Interviewer: The surface this binder covers is mostly helical, with acidic side chains beside a patch of leucines and threonines. It belongs to a HEAT repeat domain-containing protein from Alistipes.

The target sequence is: MNRSNDSSRTVAELRDELLGFTHPSAVRRIASAVRSADEVQALYALLSAGEEPLAYRAAWTLCHLAPTWDAVLRDRYDELVAAALDCPHAGRRRLLLALLYRQPQPEPLRVDFLDFCLDAMTDPAQPHAVRMYCMKLACEMCRTQKDLLHEFRTLVELLEPDLLPPSLRAVRRNVLAALDRNRPLPRR

The starting design, an 89-residue minibinder, is: MSEEEREAERKIERLLRRIRKLLSKQYPPEEVDRVVALAARALRAIARGGRRGPEEAFERFMRDNPPEGIAAKVLVPAGRGLIEMQFGE

Backbone model:
């Protein structure tokens, strides 16, 4: 641990790597090279700064981290929720929701976040990936409270499968199956 | 009204707002009004249920108030969720 901050890639170095993108494989390469919690926090700092295309690429890279790094951002949950609710950038919002889905959903619930997810999952004007993650997040948030779970199930059942995009139809099916079997969704 | 009844009514009203929002993106306003009105009556009938329980209350309500058109298409499949909401099971 003696070399963590000095030997880790700095915010400036990670910034330069992210701005040098020429192909999507760079995301996986940068993510697989992460070797410290300090690098995860540096990527998060670049996301938090909110400048595009850097914030989007930082979020994208964070989504490709090995699950062993998920704990590093656990204390950032409330910041990630606020960012997702206020995000002006549709692609970044999708990635913020994906990052939130990698985290356990804490108690007490953020009612504002649950309300957003229930509204977005049922809104055909929302991007399909946003609706997908919102349905999965709402499922995980509601699982621990029977009244909320039954409300969530009712809303999902009311979504007509024939009117859904294929990806969302698949998520709907998987969510209902998980509820029928009383098992959690995969976090990834 | 008791505090338990107030809480049940708040849960019903929250669910009805979300049902309305969902259906309004798919169906004309007149159909949405009819479906939401029928769902509201079904939920309240289940809440008042009686000794035979929420499944019997729902089945009796739907027998006495047969849904047609869009209401049959959406409320009959959602019946399990509507029933379970009242008992938290």
């Amino acid at each position: 641990m003696n070399r963590s901050n000095d030997s880790s890639r700095t915010v400036a170095e990670l910034r330069d790597e992210l701005l040098g993108f020429t192909h999507p494989s760079a995301v996986r390469r940068i993510a697989s090279a992460v070797r410290s919690a300090d690098e995860v926090q540096a990527l998060y700092a670049l996301l938090s700064a909110g400048e595009e295309p850097l914030a989007y690429r930082a979020a994208w890279t964070l989504c490709h981290l090995a699950p062993t790094w998920d704990a590093v951002l656990r204390d950032r949950y409330d910041e990630l929720v606020a960012a997702a609710l206020d995000c002006p950038h549709a692609g970044r919002r999708r990635l913020l929701l994906a990052l939130l889905y990698r985290q356990p959903q804490p108690e007490p619930l953020r009612v504002d976040f649950l309300d957003f997810c229930l509204d977005a999952m049922t809104d055909p004007a929302q991007p399909h990936a946003v609706r997908m993650y919102c349905m999965k997040l709402a499922c995980e948030m509601c699982r621990t409270q029977k009244d909320l779970l039954h409300e969530f199930r009712t809303l999902v059942e009311l979504l007509e499968p024939d009117l859904l995009p294929p990806s969302l139809r698949a998520v709907r099916r998987n969510v209902l199956a998980a509820l029928d079997r009383n098992r959690p969704l995969p976090r990834r | 009204m008791s505090e338990e009844e107030r809480e049940a009514e708040r849960k019903i009203e929250r669910l009805l707002r979300r049902i309305r929002k969902l259906l309004s993106k798919q169906y004309p306003p007149e159909e949405v009004d009819r479906v939401v009105a029928l769902a509201a009556r079904a939920l309240r009938a289940i809440a008042r249920g009686g000794r035979r329980g929420p499944e019997e209350a729902f089945e009796r309500f739907m027998r006495d108030n047969p849904p047609e058109g869009i209401a049959a298409k959406v409320l009959v499949p959602a019946g399990r969720g509507l029933i379970e909401m009242q008992f938290g099971e």

How do they meet?

Designer: All structures and binding outcomes here are computed predictions, with no experimental measurements behind them. The binder uses helices 1 and 4. Its K11, R14, R18 and K21 form salt bridges with target acids, L15 rests on the target's T154, and I19, L22, V74 and A78 gather around the target's L158. Every residue numbered above 100 is the target's.

Interviewer: Call the best design so far the template. What is the net effect of giving it L15V?

Designer: A net loss in predicted binding. L15 in helix 1 lies against T154, and with valine the binder has no reliable placement. The shorter side chain may not reach, and its beta branching suits a helix less well.

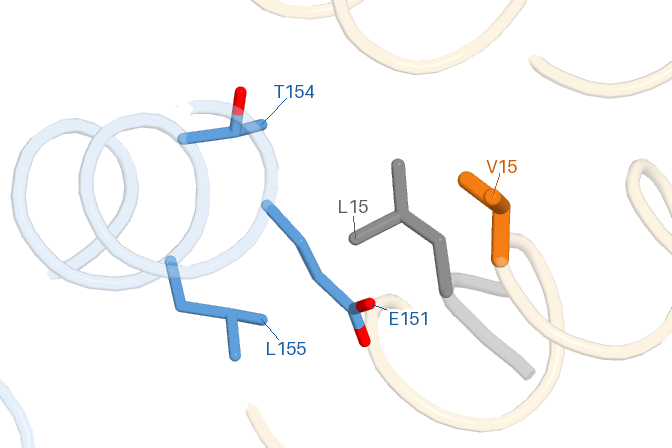
L15V near target E151, T154 and L155, with the old side chain gray, the new one orange and target residues blue. The close-ups each come from a single predicted structure, whose polar contacts are dashed; the discussion ignores those that don't recur across predictions.

Interviewer: True or false: R18N would boost affinity.

Designer: False; predicted affinity stays about level. R18 in helix 1 pairs with D115 and E151 and leans on L118 and L155. Asparagine keeps L155 and hydrogen-bonds to E151, while the binder's K25 gains a salt bridge to D119, which may compensate. The template keeps arginine.

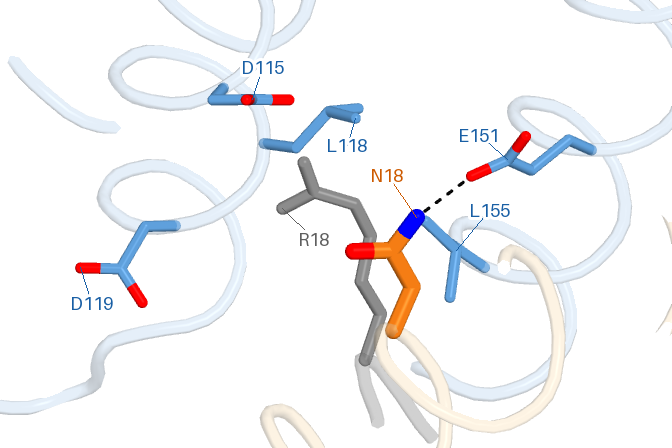
R18N with target D115, L118, D119, E151 and L155.

Interviewer: Would A78K bind better or worse than the template?

Designer: Worse, by prediction. A78 in helix 4 sits against L158, and the lysine design finds no convincing binding mode. A long, charged side chain probably fits poorly beside that leucine.

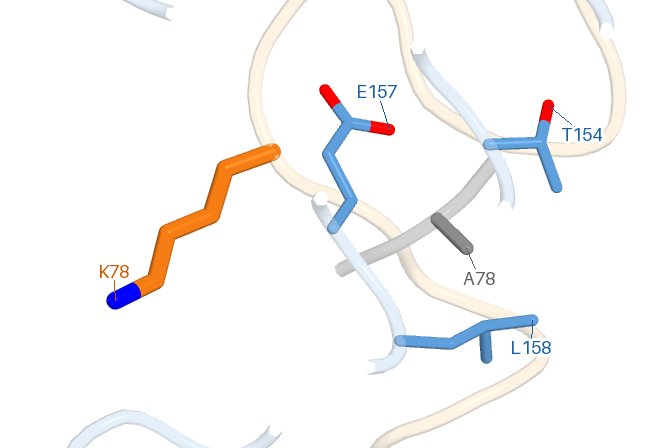
A78K laid onto the template's pose, with target T154, E157 and L158.

Interviewer: Does K21A represent an improvement?

Designer: No; modelled binding is neither better nor worse. K21 in helix 1 forms a salt bridge with D119, whereas alanine makes no lasting contact. That bridge seems dispensable here, though the template retains it.

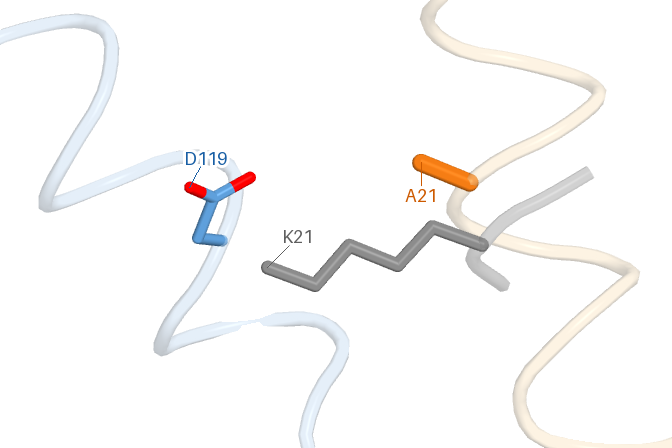
K21A beside target D119.

Interviewer: What is the impact of K25Y together with K73A?

Designer: Predicted binding strength increases greatly, and this design becomes the template. K25 in helix 1 touches the loop residues D123 and P124; tyrosine covers both plus T122, plausibly because its ring offers a broader surface. In helix 4, position 73 goes from grazing E160 to grazing L158, and M85 gains contact with D147. This design alone cannot divide the credit between the mutations.

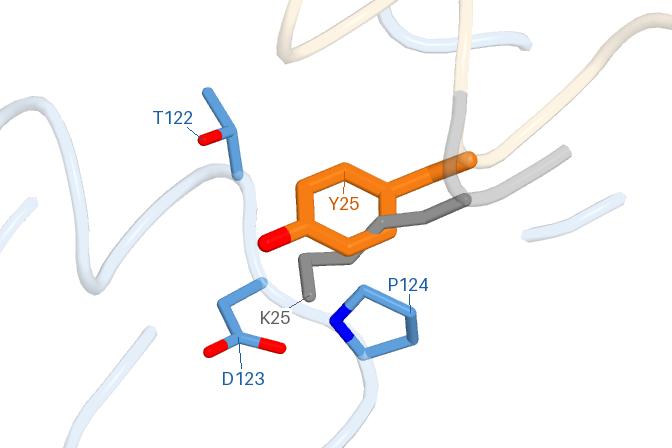
K25Y with target T122, D123 and P124.

Interviewer: Is R14K with G81L an upgrade?

Designer: No, a large predicted downgrade. In the template, R14 in helix 1 forms a salt bridge with E151, and G81 in helix 4 just brushes H150. The new design has no dependable pose. Leucine may crowd the target helix, or lysine may pair less well than arginine, or both.

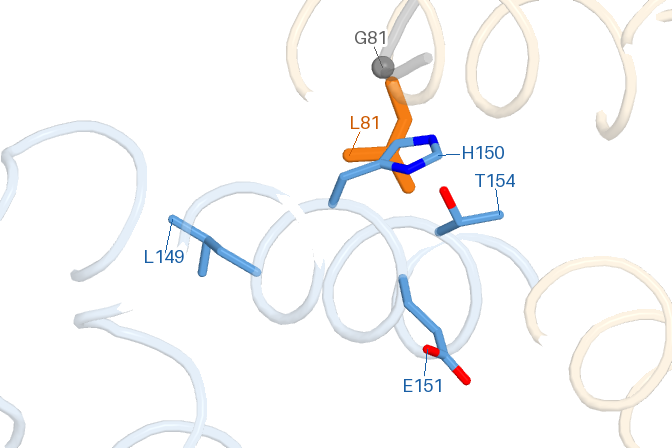
G81L laid onto the template's pose, with target L149, H150, E151 and T154.

Interviewer: What is the net effect of L22K?

Designer: A large net loss in computed binding. L22 in helix 1 nestles among T122, L155, L158 and L159, and with lysine no trustworthy complex emerges. The likely cost is burying a charge in a largely hydrophobic patch.

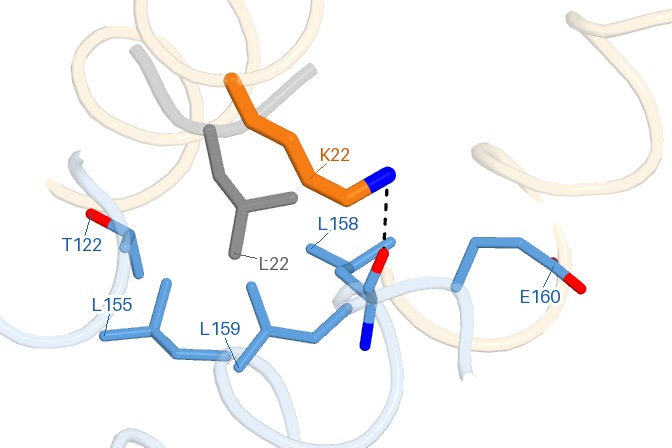
L22K with target T122, L155, L158, L159 and E160.

Interviewer: True or false: P77I would boost affinity.

Designer: True, predicted affinity rises sharply, and the mutation joins the template. P77 in helix 4 only skims T154 and E157, while isoleucine packs against both and L158. The binder's L82 also gains contact with H150, and M85 with K146. Isoleucine probably fills space at the hydrophobic patch, and replacing proline may steady the helix.

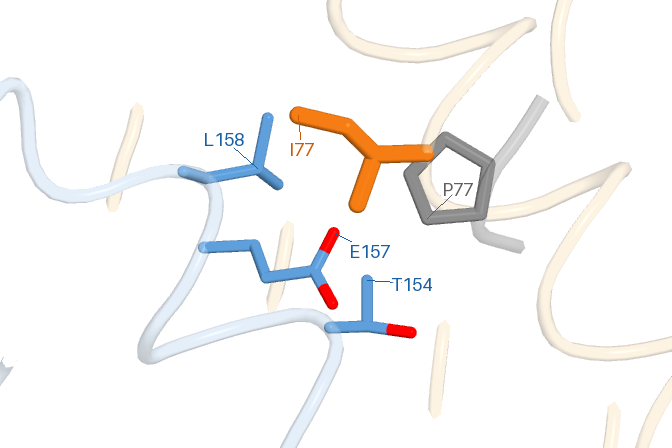
P77I with target T154, E157 and L158.

Interviewer: Would the reversal Y25K bind better or worse?

Designer: Worse than the template, as modelled. Lysine still touches D123 and P124 but gives up T122, and the binder's L22 loses L159. This isolates position 25 and suggests that the tyrosine itself contributes, so it stays.

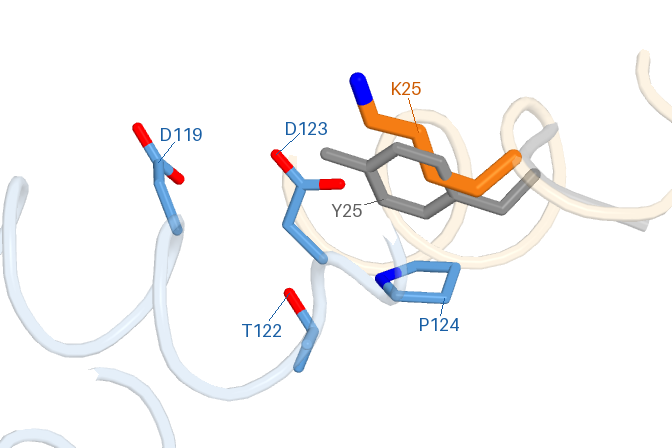
Y25K with target D119, T122, D123 and P124.

Interviewer: Does L15M with A78L improve binding?

Designer: No, a predicted regression. Methionine keeps leucine's contacts with E151 and T154. A78 has a backbone hydrogen bond to H150, whereas L78 only grazes H150 and T154. The binder's Q26 gains contacts, but K11 and R14 lose their packing against D147 and E151. Extra bulk may shift the helices, though neither mutation can be blamed alone.

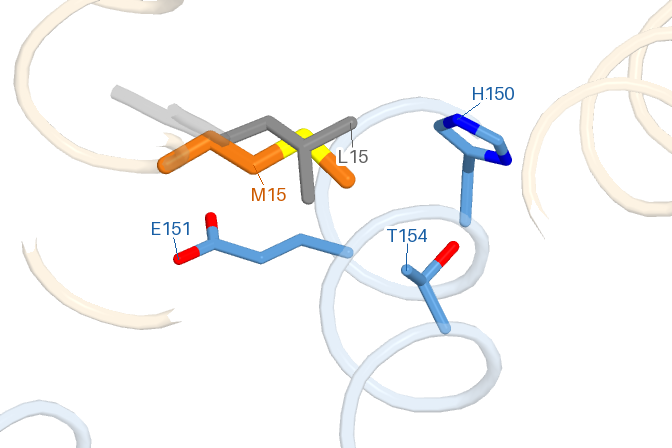
L15M with target H150, E151 and T154.

Interviewer: Identify the impact of G81A.

Designer: Computed binding strength increases, and alanine enters the template. Glycine lightly touches H150, and alanine lightly touches H150 and T154. Nearby, E84 gains packing against H150 and M85 against E151, although the R18 bridge to E151 and backbone hydrogen bonds to H150 disappear. The contacts give no clear explanation; alanine may stabilize helix 4 while staying small enough to fit.

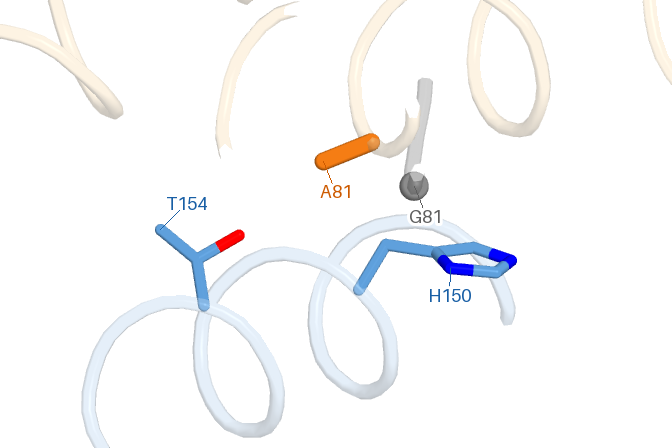
G81A with target H150 and T154.

Interviewer: Is Y25K with A72R an upgrade?

Designer: No, more of a sidegrade in the predictions, so the template stands. Unlike tyrosine, lysine misses P124, but it touches D123 and now hydrogen-bonds to T122 and the backbone of D119. Position 72 in helix 4 has no consistent target contact either way, and R18 regains its bridge to E151. These polar contacts may offset the missing ring in this background.

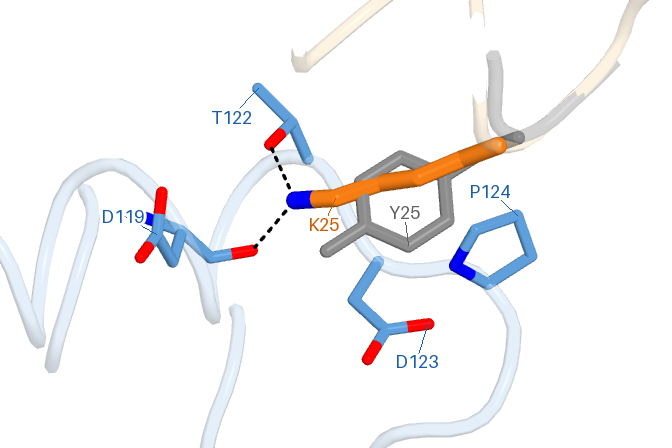
Y25K with target D119, T122, D123 and P124.

Interviewer: What is the net effect of E84Q?

Designer: No net effect is predicted. E84 in helix 4 rests on H150 and makes a backbone hydrogen bond to K146. Glutamine keeps only the H150 contact, so neither the charge nor that bond appears essential.

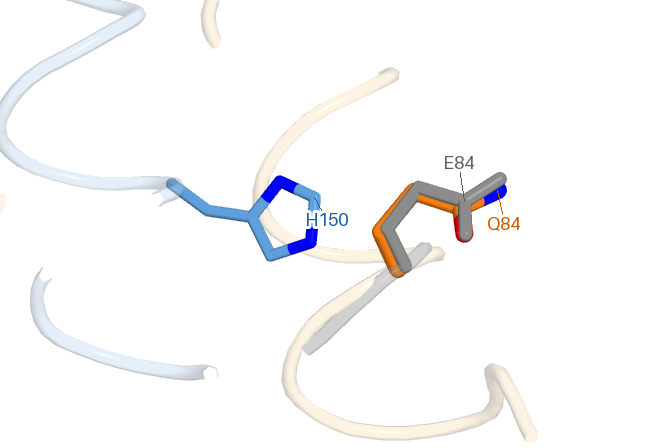
E84Q beside target H150.

Interviewer: True or false: E84F would boost affinity.

Designer: False; expected affinity stays level. Phenylalanine likewise lies against H150 and loses the bond to K146. The position seems to tolerate quite different side chains, and the template keeps glutamate.

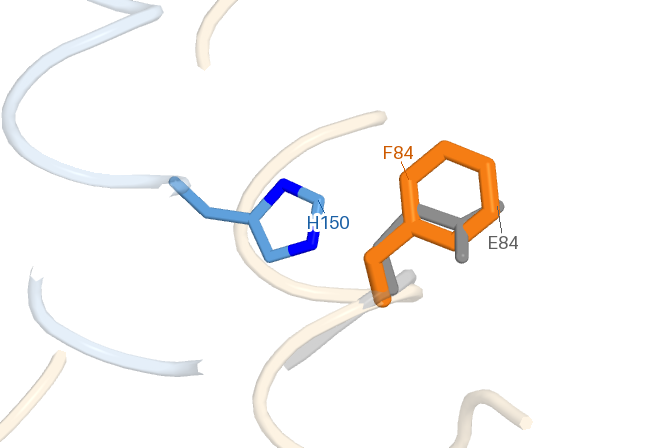
E84F beside target H150.

Interviewer: Would A73K with E84Q bind better or worse?

Designer: Neither; it is predicted to be about the same and is not carried forward. Where A73 only brushes L158, lysine packs against it and forms a salt bridge with E160. Q84 again keeps H150 and loses K146. The new bridge brings no evident benefit, perhaps because water competes for those charges.

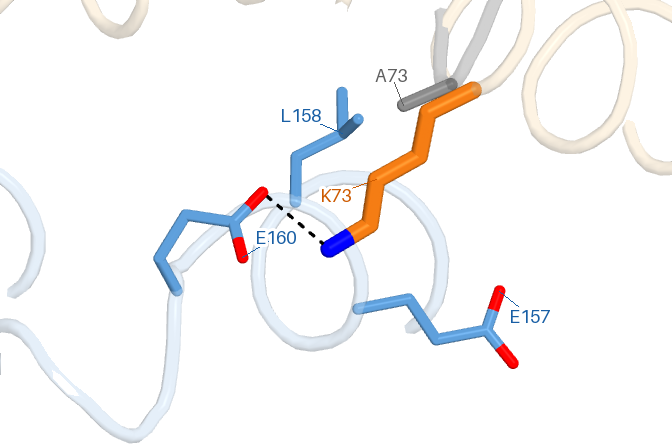
A73K with target E157, L158 and E160.

Interviewer: Does K21Q with Y25R represent an improvement?

Designer: No, a large regression in predicted binding, with the binder in a different pose. Glutamine loses the D119 bridge and has no stable contact. Position 25 leaves T122, D123 and P124, and its arginine pairs with E157 instead. Changing both residues may release this end of helix 1, but their effects cannot be separated.

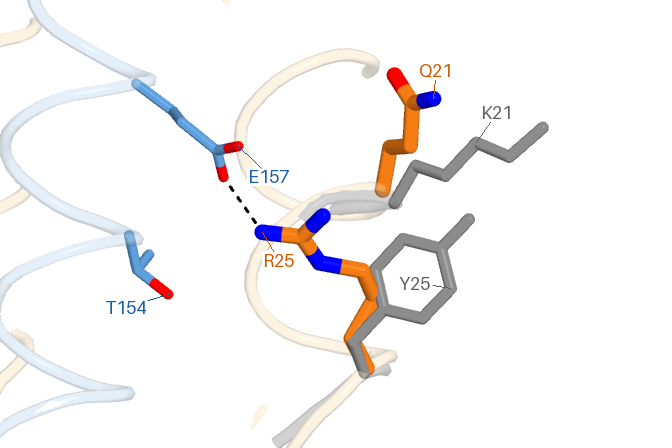
Y25R and K21Q, with the old binder laid onto the new pose, near target T154 and E157.

Interviewer: Which design is best overall?

Designer: The one carrying K25Y, K73A, P77I and G81A. It is predicted to bind far better than the start, and its interface is modelled with confidence.

Its sequence is: MSEEEREAERKIERLLRRIRKLLSYQYPPEEVDRVVALAARALRAIARGGRRGPEEAFERFMRDNPPEGIAAAVLVIAGRALIEMQFGE

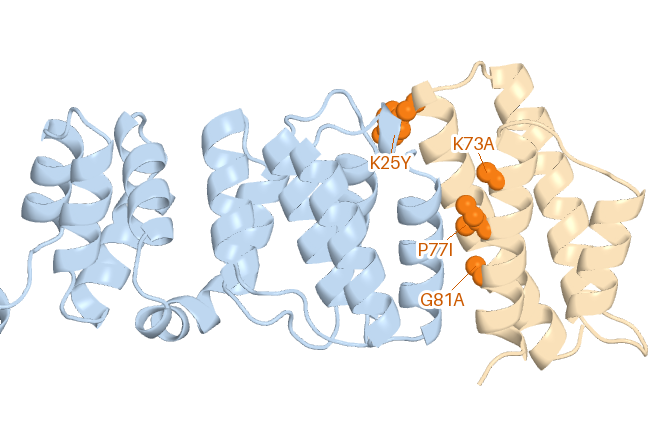
The final complex, with the target pale blue, the binder pale orange and side chains that differ from the start as orange spheres.

Interviewer: What does this target want from a binder?

Designer: The predictions favor a hydrophobic center, with L15, I19, L22 and I77 covering the target's T154, L155 and L158. They favor tyrosine at 25 against T122, D123 and P124, though lysine keeps pace in a design that also has R72 and A81. Basic residues at 11, 14, 18 and 21 face the target's acids, but 18 and 21 each tolerate a neutral replacement. Helix 4 fares best with alanine at 78 and 81, and its M85 lies across D147, H150 and E151, while 73 and 84 are permissive.

The predictions argue against lysine at 22 or 78 and valine at 15. Leucine at 78 or 81 and arginine at 25 also look risky, though that evidence comes only from paired mutations.